Side-chain recognition between a minibinder and a pentapeptide repeat protein

The starting design is a helical minibinder of 68 residues that rests against the loops of a pentapeptide repeat-containing protein from Lentisphaerota. All structures and binding effects described here come from computation, and none from experiment.

Target sequence: MKTLTLIILLSFFAMQIYAYKEADLLRLLDTGSCPLGDLSGVDLSFRNLDGANLGMAHLEGANLTGASLRAVNLSMAYLEGANLSRSDLRDSNLRKVNFSDADLFLANLEGSNVEGAVFYNARNVNFNGTRGAVFWEIDYPEKE

Starting binder sequence: MKEKVLKAAKKLLTPEQYEHFKKELNMIKEGDIEEFLDLYKIFILEIMPEEQKESISESLEKIKKVLN

The predicted pose of the binder on its target:
Amino acid sequence: MKTLTLIILLSFFAMQIYAYKEADLLRLLDTGSCPLGDLSGVDLSFRNLDGANLGMAHLEGANLTGASLRAVNLSMAYLEGANLSRSDLRDSNLRKVNFSDADLFLANLEGSNVEGAVFYNARNVNFNGTRGAVFWEIDYPEKE
Amino acid sequence: MKEKVLKAAKKLLTPEQYEHFKKELNMIKEGDIEEFLDLYKIFILEIMPEEQKESISESLEKIKKVLN
């Protein structure tokens, strides 16, 4: 059996699935800063990410269940379909974040800035204590 | 306006930089292009190798001038 060949093939396959997601995840965990990062689908559940810079990060479908995200910068980040249930987003910059299809069950948004953020089909959003929410954009921002 | 910005970016950025820039810009609404250019510059400079920072910063400023 060519054991080294099998190890190389498994490593290559893993790199194709999430190689640059892993490098970006490691940068986030090591430095607390991963703007523009490719973090789609990563599991960050129950992580402490307070104060992180995730501006313009790609977090589509990420698992952020129970994560601590206080005072984070997520400006213009992509959180479509992300699971943010039970997360703590207090005092965060959420300007122009795309929360479409995200789950925000029991997420705490108090003190956060949601100006220009998109919540199309987002679930369980509690806007109490937020700034910049426009409720007609929550349902359907514009009809043709 | 995206087309003018992309044309300038193709001339001023390396192919790898251009593809990343194009991917990000294509997700942005027309009304947000100026804010995107400002924030993209700030964020890309945080993650670029030090030796590339001055060059990419200069290129992004020239690209932004297309909006004038």

The binder's third helix supplies most of the interface. Its Phe36, Leu39, Tyr40, Phe43, Ile44 and Ile47 cover a largely nonpolar patch formed by target Pro35, Leu36, Gly55, Met56 and Met76. On the same helix, Asp32 and Glu35 pair with target Lys96, Glu35 also pairs with Arg95, and Glu46 hydrogen-bonds to Ser33 and Asn53. From the second helix, binder His20 and Glu24 touch target Leu36, and Glu24 hydrogen-bonds to His58. In the following loop, binder Met27 leans on target His58 and Tyr78.

Every swap is in the binder, and each mutant is built from and compared with the baseline, the best design up to that point.

1. With p.Glu24Ser + p.Phe43Met in place, the binder is predicted to underperform the baseline by a wide margin. No reliable bound arrangement emerges. Serine is probably too short to reproduce the hydrogen bond from Glu24 to target His58, while flexible methionine replaces a flat ring that covers target Pro35, Leu36, Gly55 and Met56. Either loss could be responsible.

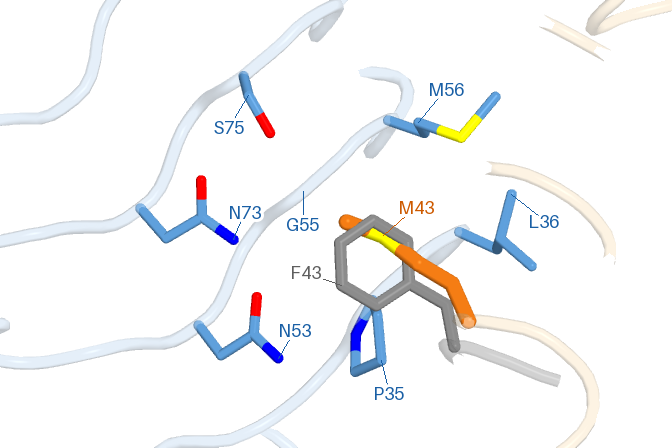
The p.Phe43Met site, with the old side chain in gray, the new one in orange, and target residues including Pro35, Leu36, Gly55 and Met56 in blue. In every panel, a dashed line is a polar contact in that particular model; a bond that most other predictions lack is treated as absent in the text.

2. In the presence of p.Glu24Val + p.Ile47Gly, predicted binding appears greatly diminished, and the binder's placement is uncertain. The valine side chain cannot hydrogen-bond to target His58. Glycine removes the third-helix side chain that lies against target Pro35 and Leu36, and it may also loosen the helix.

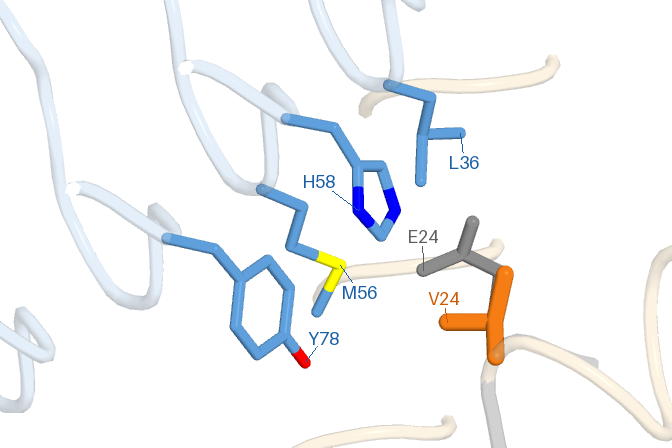
The p.Glu24Val swap near target Leu36, Met56, His58 and Tyr78, overlaid on the baseline pose.

3. The computed effect of p.Asn26Phe + p.Ile47Arg on binding, judged against the baseline, is an improvement. Position 26, in the second helix, has no persistent target contact in either form. Arg47 leaves the nonpolar contacts of isoleucine for a salt bridge with target Asp24 and lies along target Arg27, despite their like charges. The binder shifts: its Ile28 meets target Met56, Asp32 meets Met76, and Glu35 hydrogen-bonds to Ser75, while the His20–Leu36 and Glu35–Lys96 contacts lapse. The new salt bridge is a plausible source of the gain, although Phe26 may contribute indirectly. Both swaps enter the baseline.

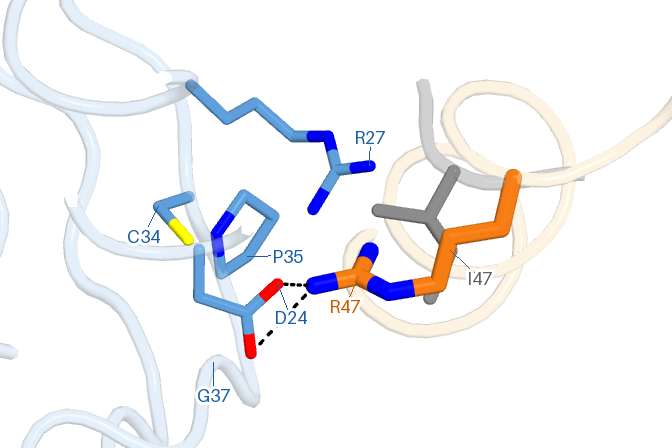
The p.Ile47Arg swap beside target Asp24, Arg27 and Pro35, with the earlier binder overlaid on the new pose.

4. With p.Glu24Tyr + p.Arg47Asp, the binder is expected to bind far less tightly, and it finds no convincing position on the target. Aspartate puts a negative charge where arginine pairs with target Asp24, inviting repulsion. At binder position 24, a bulky ring replaces the carboxylate that bonds to target His58.

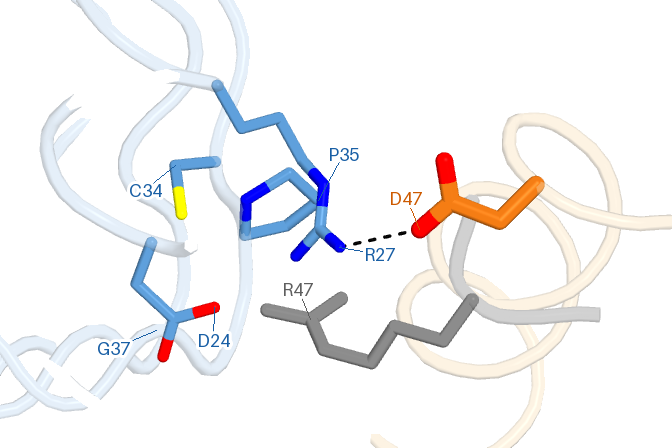
The p.Arg47Asp swap with target Asp24, Arg27 and Pro35.

5. Of the two, the baseline and the p.Met27His + p.Arg47Ile mutant, the better predicted binder is the baseline, by far. Histidine keeps the loop's contact with target Tyr78. Isoleucine returns to target Pro35 and gives up the bridge to Asp24. The binder slides, recovering its Glu35 pairing with target Lys96 but losing the Ile28–Met56, Asp32–Met76 and Glu35–Ser75 contacts. This partial reversal of mutant 3 suggests that position 47 helps set the whole pose.

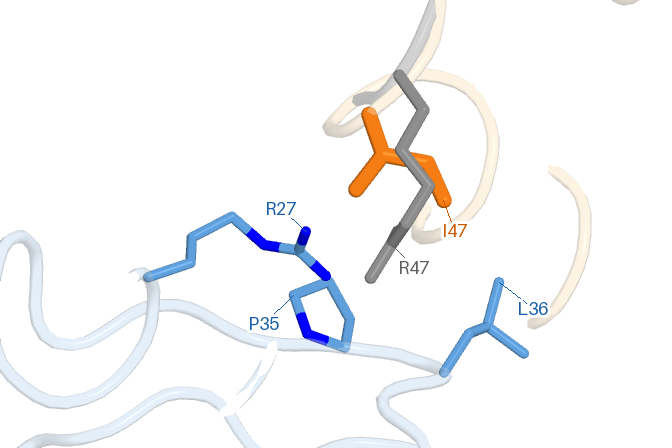
The p.Arg47Ile swap near target Arg27, Pro35 and Leu36, with the baseline overlaid on the new pose.

6. Carrying p.Glu46Asp + p.Arg47Lys, the binder is modelled to fall well short of the baseline. The shorter Asp46 loses the hydrogen bond to target Ser33 and only grazes Arg27. Lys47 still pairs with target Asp24 and remains near the positive charge of Arg27, but no longer rests against that side chain. Both swaps conserve charge, so reach or shape presumably matters in at least one.

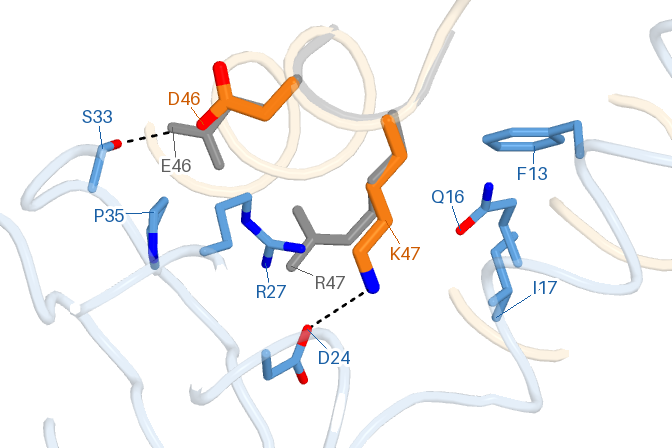
The p.Glu46Asp + p.Arg47Lys swaps with target Asp24, Arg27, Ser33 and Pro35, the baseline overlaid on the new pose.

7. With p.Lys29Phe + p.Leu39Ser present, modelled binding appears much weaker, and no dependable complex forms. Lys29 is a loop residue without a lasting target contact, whereas Leu39 sits over target Pro35, Gly55 and Met56. A small polar serine would leave that patch poorly covered, making it the likelier cause.

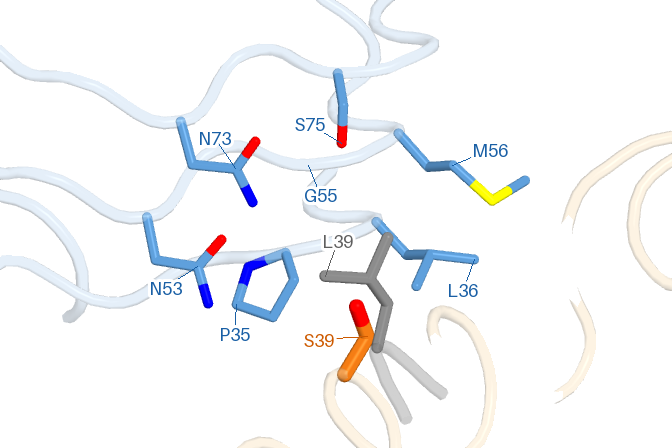
The p.Leu39Ser swap near target Pro35, Gly55 and Met56, overlaid on the baseline pose.

8. Judged against the baseline, the predicted effect of p.Lys29Gly + p.Arg47His is a reduction in binding. Position 29 stays clear of the target. His47 hydrogen-bonds to target Asp24 and touches Tyr20, and binder Tyr40 picks up target Leu36. A mostly neutral histidine may only partly replace arginine's salt bridge, though a more flexible loop could also carry a cost.

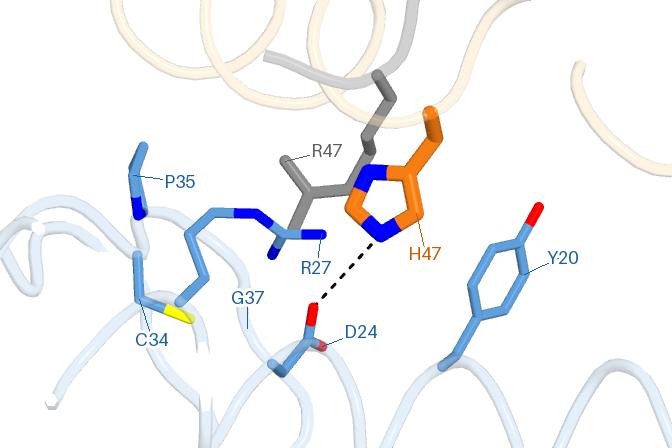
The p.Arg47His swap with target Tyr20, Asp24 and Arg27.

9. With p.Lys29Phe + p.Phe36Leu + p.Glu46Tyr, the binder is expected to hold the target much less tightly. Its bound position is unresolved. Leucine offers target Met56 less surface than the ring of Phe36, and tyrosine brings bulk where Glu46 fits against target Arg27 and Ser33. Phe29 also appears in mutant 7, so an indirect effect of that loop swap cannot be excluded.

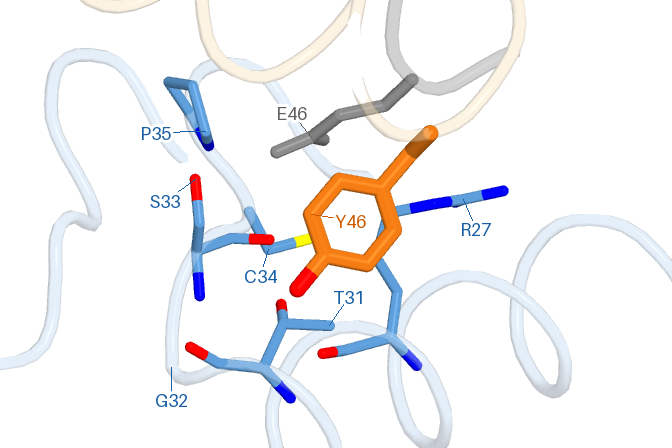
The p.Glu46Tyr swap near target Arg27, Ser33 and Pro35, overlaid on the baseline pose.

10. Between the baseline and the p.Glu24Leu + p.Leu39Asn mutant, the prediction strongly favors the baseline. Leu24 loses target His58 and merely brushes Leu36. Polar Asn39 keeps target Pro35 but lets go of Gly55 and Met56. Binder Met27 and Glu46 also part from target Tyr78 and Arg27, respectively. New contacts from binder Glu16 and Gln17 to target Phe13, and from Glu16 to Ser11, evidently do not compensate.

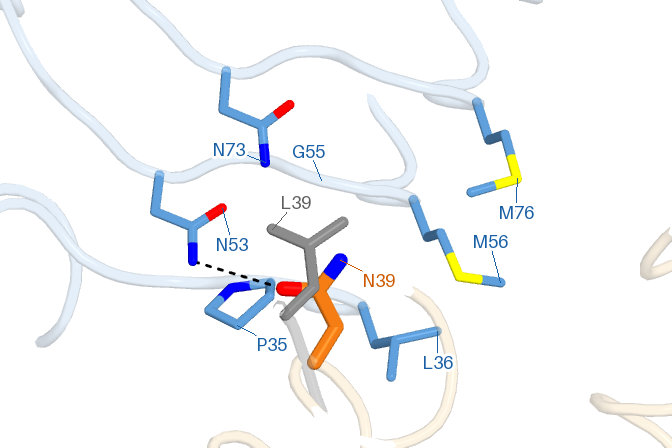
The p.Leu39Asn swap with target Pro35, Leu36, Gly55 and Met56.

11. With p.Glu24Pro + p.Glu35Asp + p.Leu39Phe in place, the binder is computed to perform far below the baseline, without a trustworthy docking position. Proline removes the side-chain bond to target His58 and may distort the second helix. Asp35 has less reach toward target Ser75 and Arg95, and Phe39 may crowd the space over target Gly55. These costs cannot be separated.

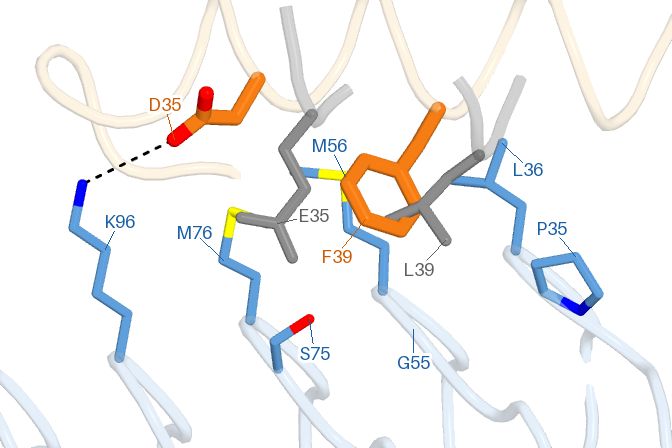
The p.Glu35Asp + p.Leu39Phe swaps with target Gly55, Met56, Ser75 and Met76.

12. In the presence of p.Met27Arg + p.Arg47Gln, predicted binding appears sharply diminished. The binder's new Arg27 touches target His58 and Tyr78 and forms a salt bridge with Glu60. Neutral Gln47, however, trades target Asp24 for a hydrogen bond to the backbone of Pro35. The binder shifts, with the same gains and losses elsewhere as in mutant 5. This repetition points to the loss of Arg47 as a shared cause.

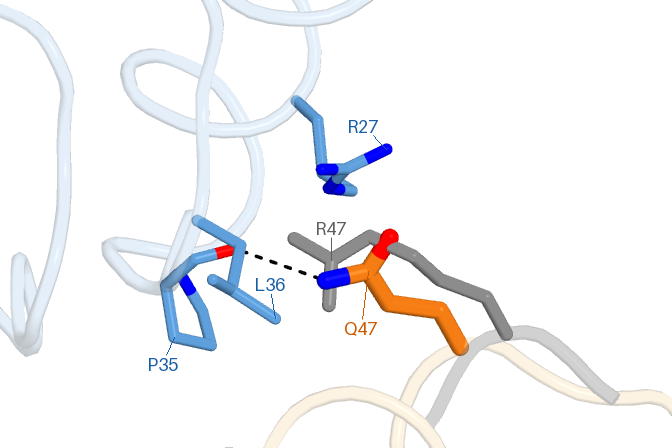
The p.Arg47Gln swap near target Arg27, Pro35 and Leu36, with the baseline overlaid on the new pose.

13. The modelled effect of p.Met48Ala + p.Lys65Glu, relative to the baseline, is an improvement. Neither position 48, in a loop, nor position 65, in the fourth helix, holds a contact with the target before or after. Binder Tyr40 gains target Leu36, but it does so in mutant 8 as well, and the contacts leave this result largely unexplained. Both swaps are carried forward.

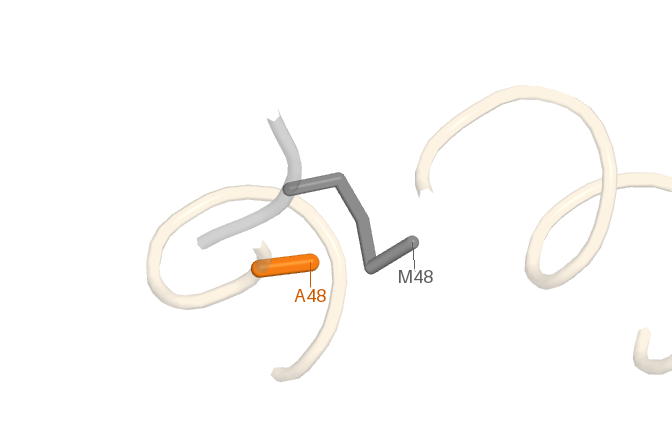
The p.Met48Ala site, with no target residue close enough to be drawn.

14. With p.Lys11Glu + p.Met27Tyr + p.Glu46Asp, the binder is expected to bind more tightly. Position 11, in the first helix, remains out of contact. Tyr27 gives up methionine's hold on target His58 and Tyr78, and Asp46 loses the hydrogen bond to target Ser33, barely reaching it or Arg27. These losses do not explain a gain, though a more negative binder might suit the basic residues around the site. Since Asp46 is tolerated here, Lys47 becomes the stronger suspect in mutant 6. All three swaps join the baseline.

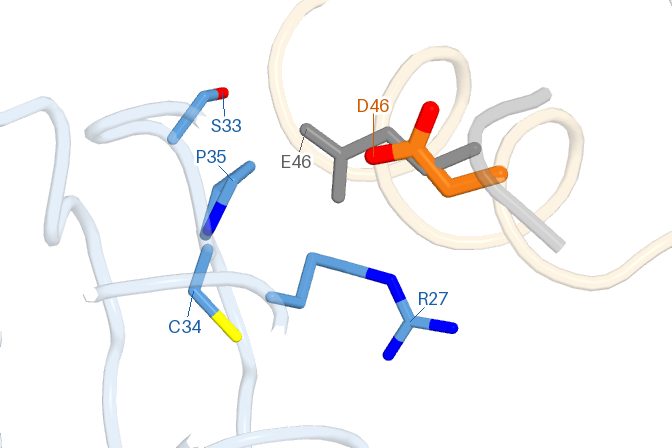
The p.Glu46Asp swap with target Arg27, Ser33 and Pro35.

15. Of the baseline and the p.Glu35Arg + p.Phe36Leu mutant, the baseline is predicted to be much the better binder. The mutant cannot be placed with confidence. Glu35 pairs with target Arg95 and bonds to Ser75, so arginine here would face a like charge. Leu36 in the binder again removes the aromatic ring that meets target Met56.

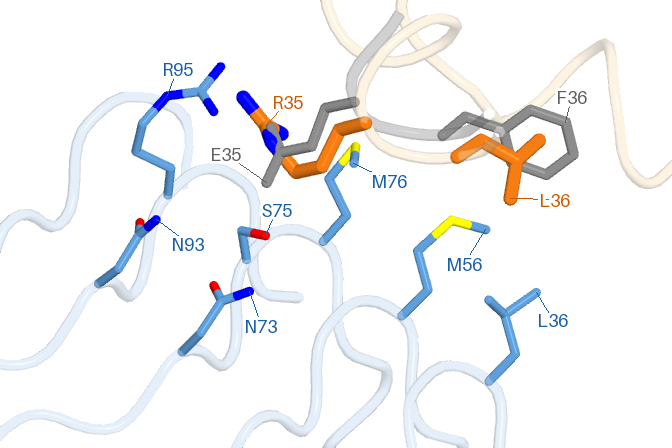
The p.Glu35Arg + p.Phe36Leu swaps near target Met56, Ser75 and Arg95, overlaid on the baseline pose.

16. Bearing p.Leu39Asn + p.Tyr40Val, the binder is predicted to trail the baseline badly. The pose moves. Asn39 touches target Pro35, Leu36 and Gly55 but loses Met56, as in mutant 10, while Val40 keeps target Leu36 and adds Phe13. Contact persists, yet an amide against a nonpolar patch probably gives up water without finding good replacement partners. The smaller side chain at 40 may add to the penalty.

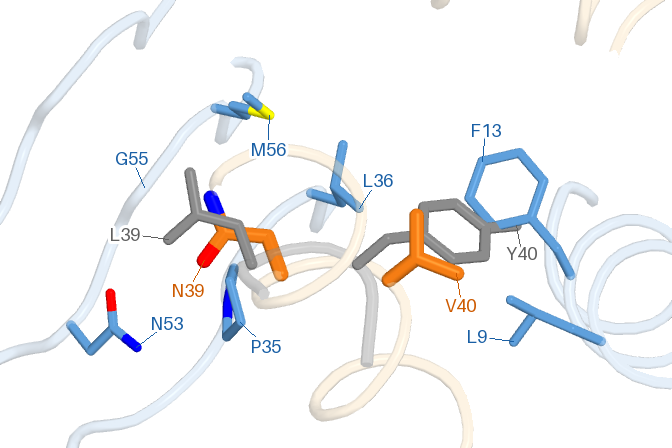
The p.Leu39Asn + p.Tyr40Val swaps with target Phe13, Pro35, Leu36 and Met56, the baseline overlaid on the new pose.

17. With p.Phe36Trp + p.Phe43Met + p.Asp46Ala present, computed binding appears greatly reduced, and no credible bound arrangement results. Tryptophan may be too large for the spot beside target Met56, and methionine removes the ring lying on target Leu36. Asp46 has little contact to lose, although alanine does remove its charge near target Arg27.

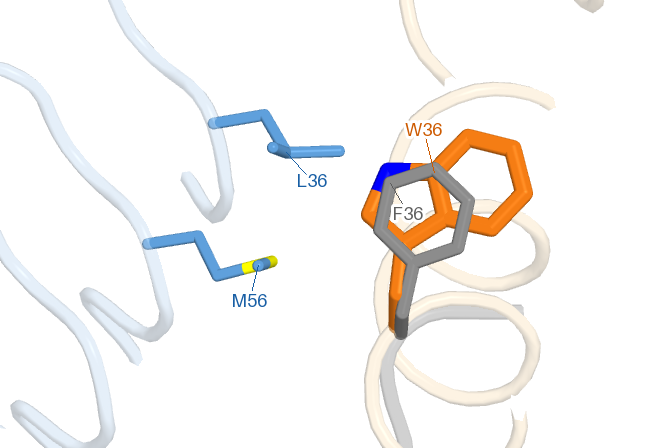
The p.Phe36Trp swap with target Leu36 and Met56.

The best design overall is mutant 14. It has a confidently modelled interface and is predicted to bind far better than the starting design, from which it differs by p.Lys11Glu + p.Asn26Phe + p.Met27Tyr + p.Glu46Asp + p.Ile47Arg + p.Met48Ala + p.Lys65Glu.

Final binder sequence: MKEKVLKAAKELLTPEQYEHFKKELFYIKEGDIEEFLDLYKIFILDRAPEEQKESISESLEKIKEVLN

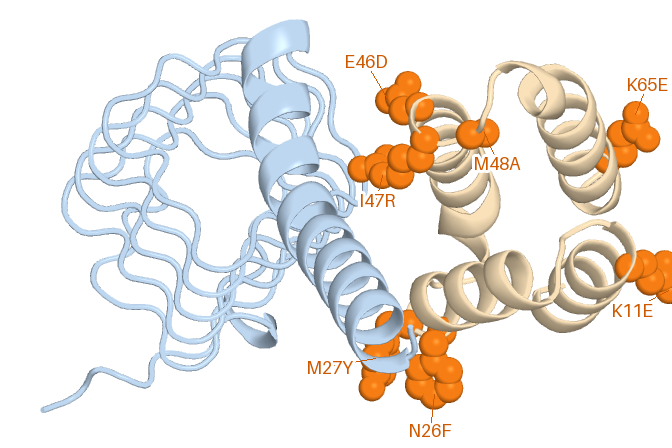
The whole final complex, with the target in pale blue, the binder in pale orange, and side chains that differ from the start as orange spheres.

For this target, the predictions favor a nonpolar center with well-matched polar groups around it. Every mutant combines swaps, so the preferences at single positions are inferences. In the center, binder Leu39 covers target Pro35, Gly55 and Met56, Phe36 and Ile28 meet Met56, Tyr40 and Phe43 meet Leu36, and Ile42 meets Pro35. Leucine is favored at 39, and phenylalanine at 36 and 43.

Around the edge, the predictions favor arginine at binder position 47, able both to pair with target Asp24 and to lie along Arg27. They favor glutamate at binder position 24 for target His58, and acidic side chains at 32 and 35 for the target's basic corner of Arg95 and Lys96. Binder positions 27 and 46 can give up contacts in a design that still improves.

The changes to avoid, by these predictions, are polar or bulkier residues at 39, replacement of the rings at 36 and 43, loss of Glu24, charge reversal at 35 or 47, and the other substitutes tried for Arg47, even lysine.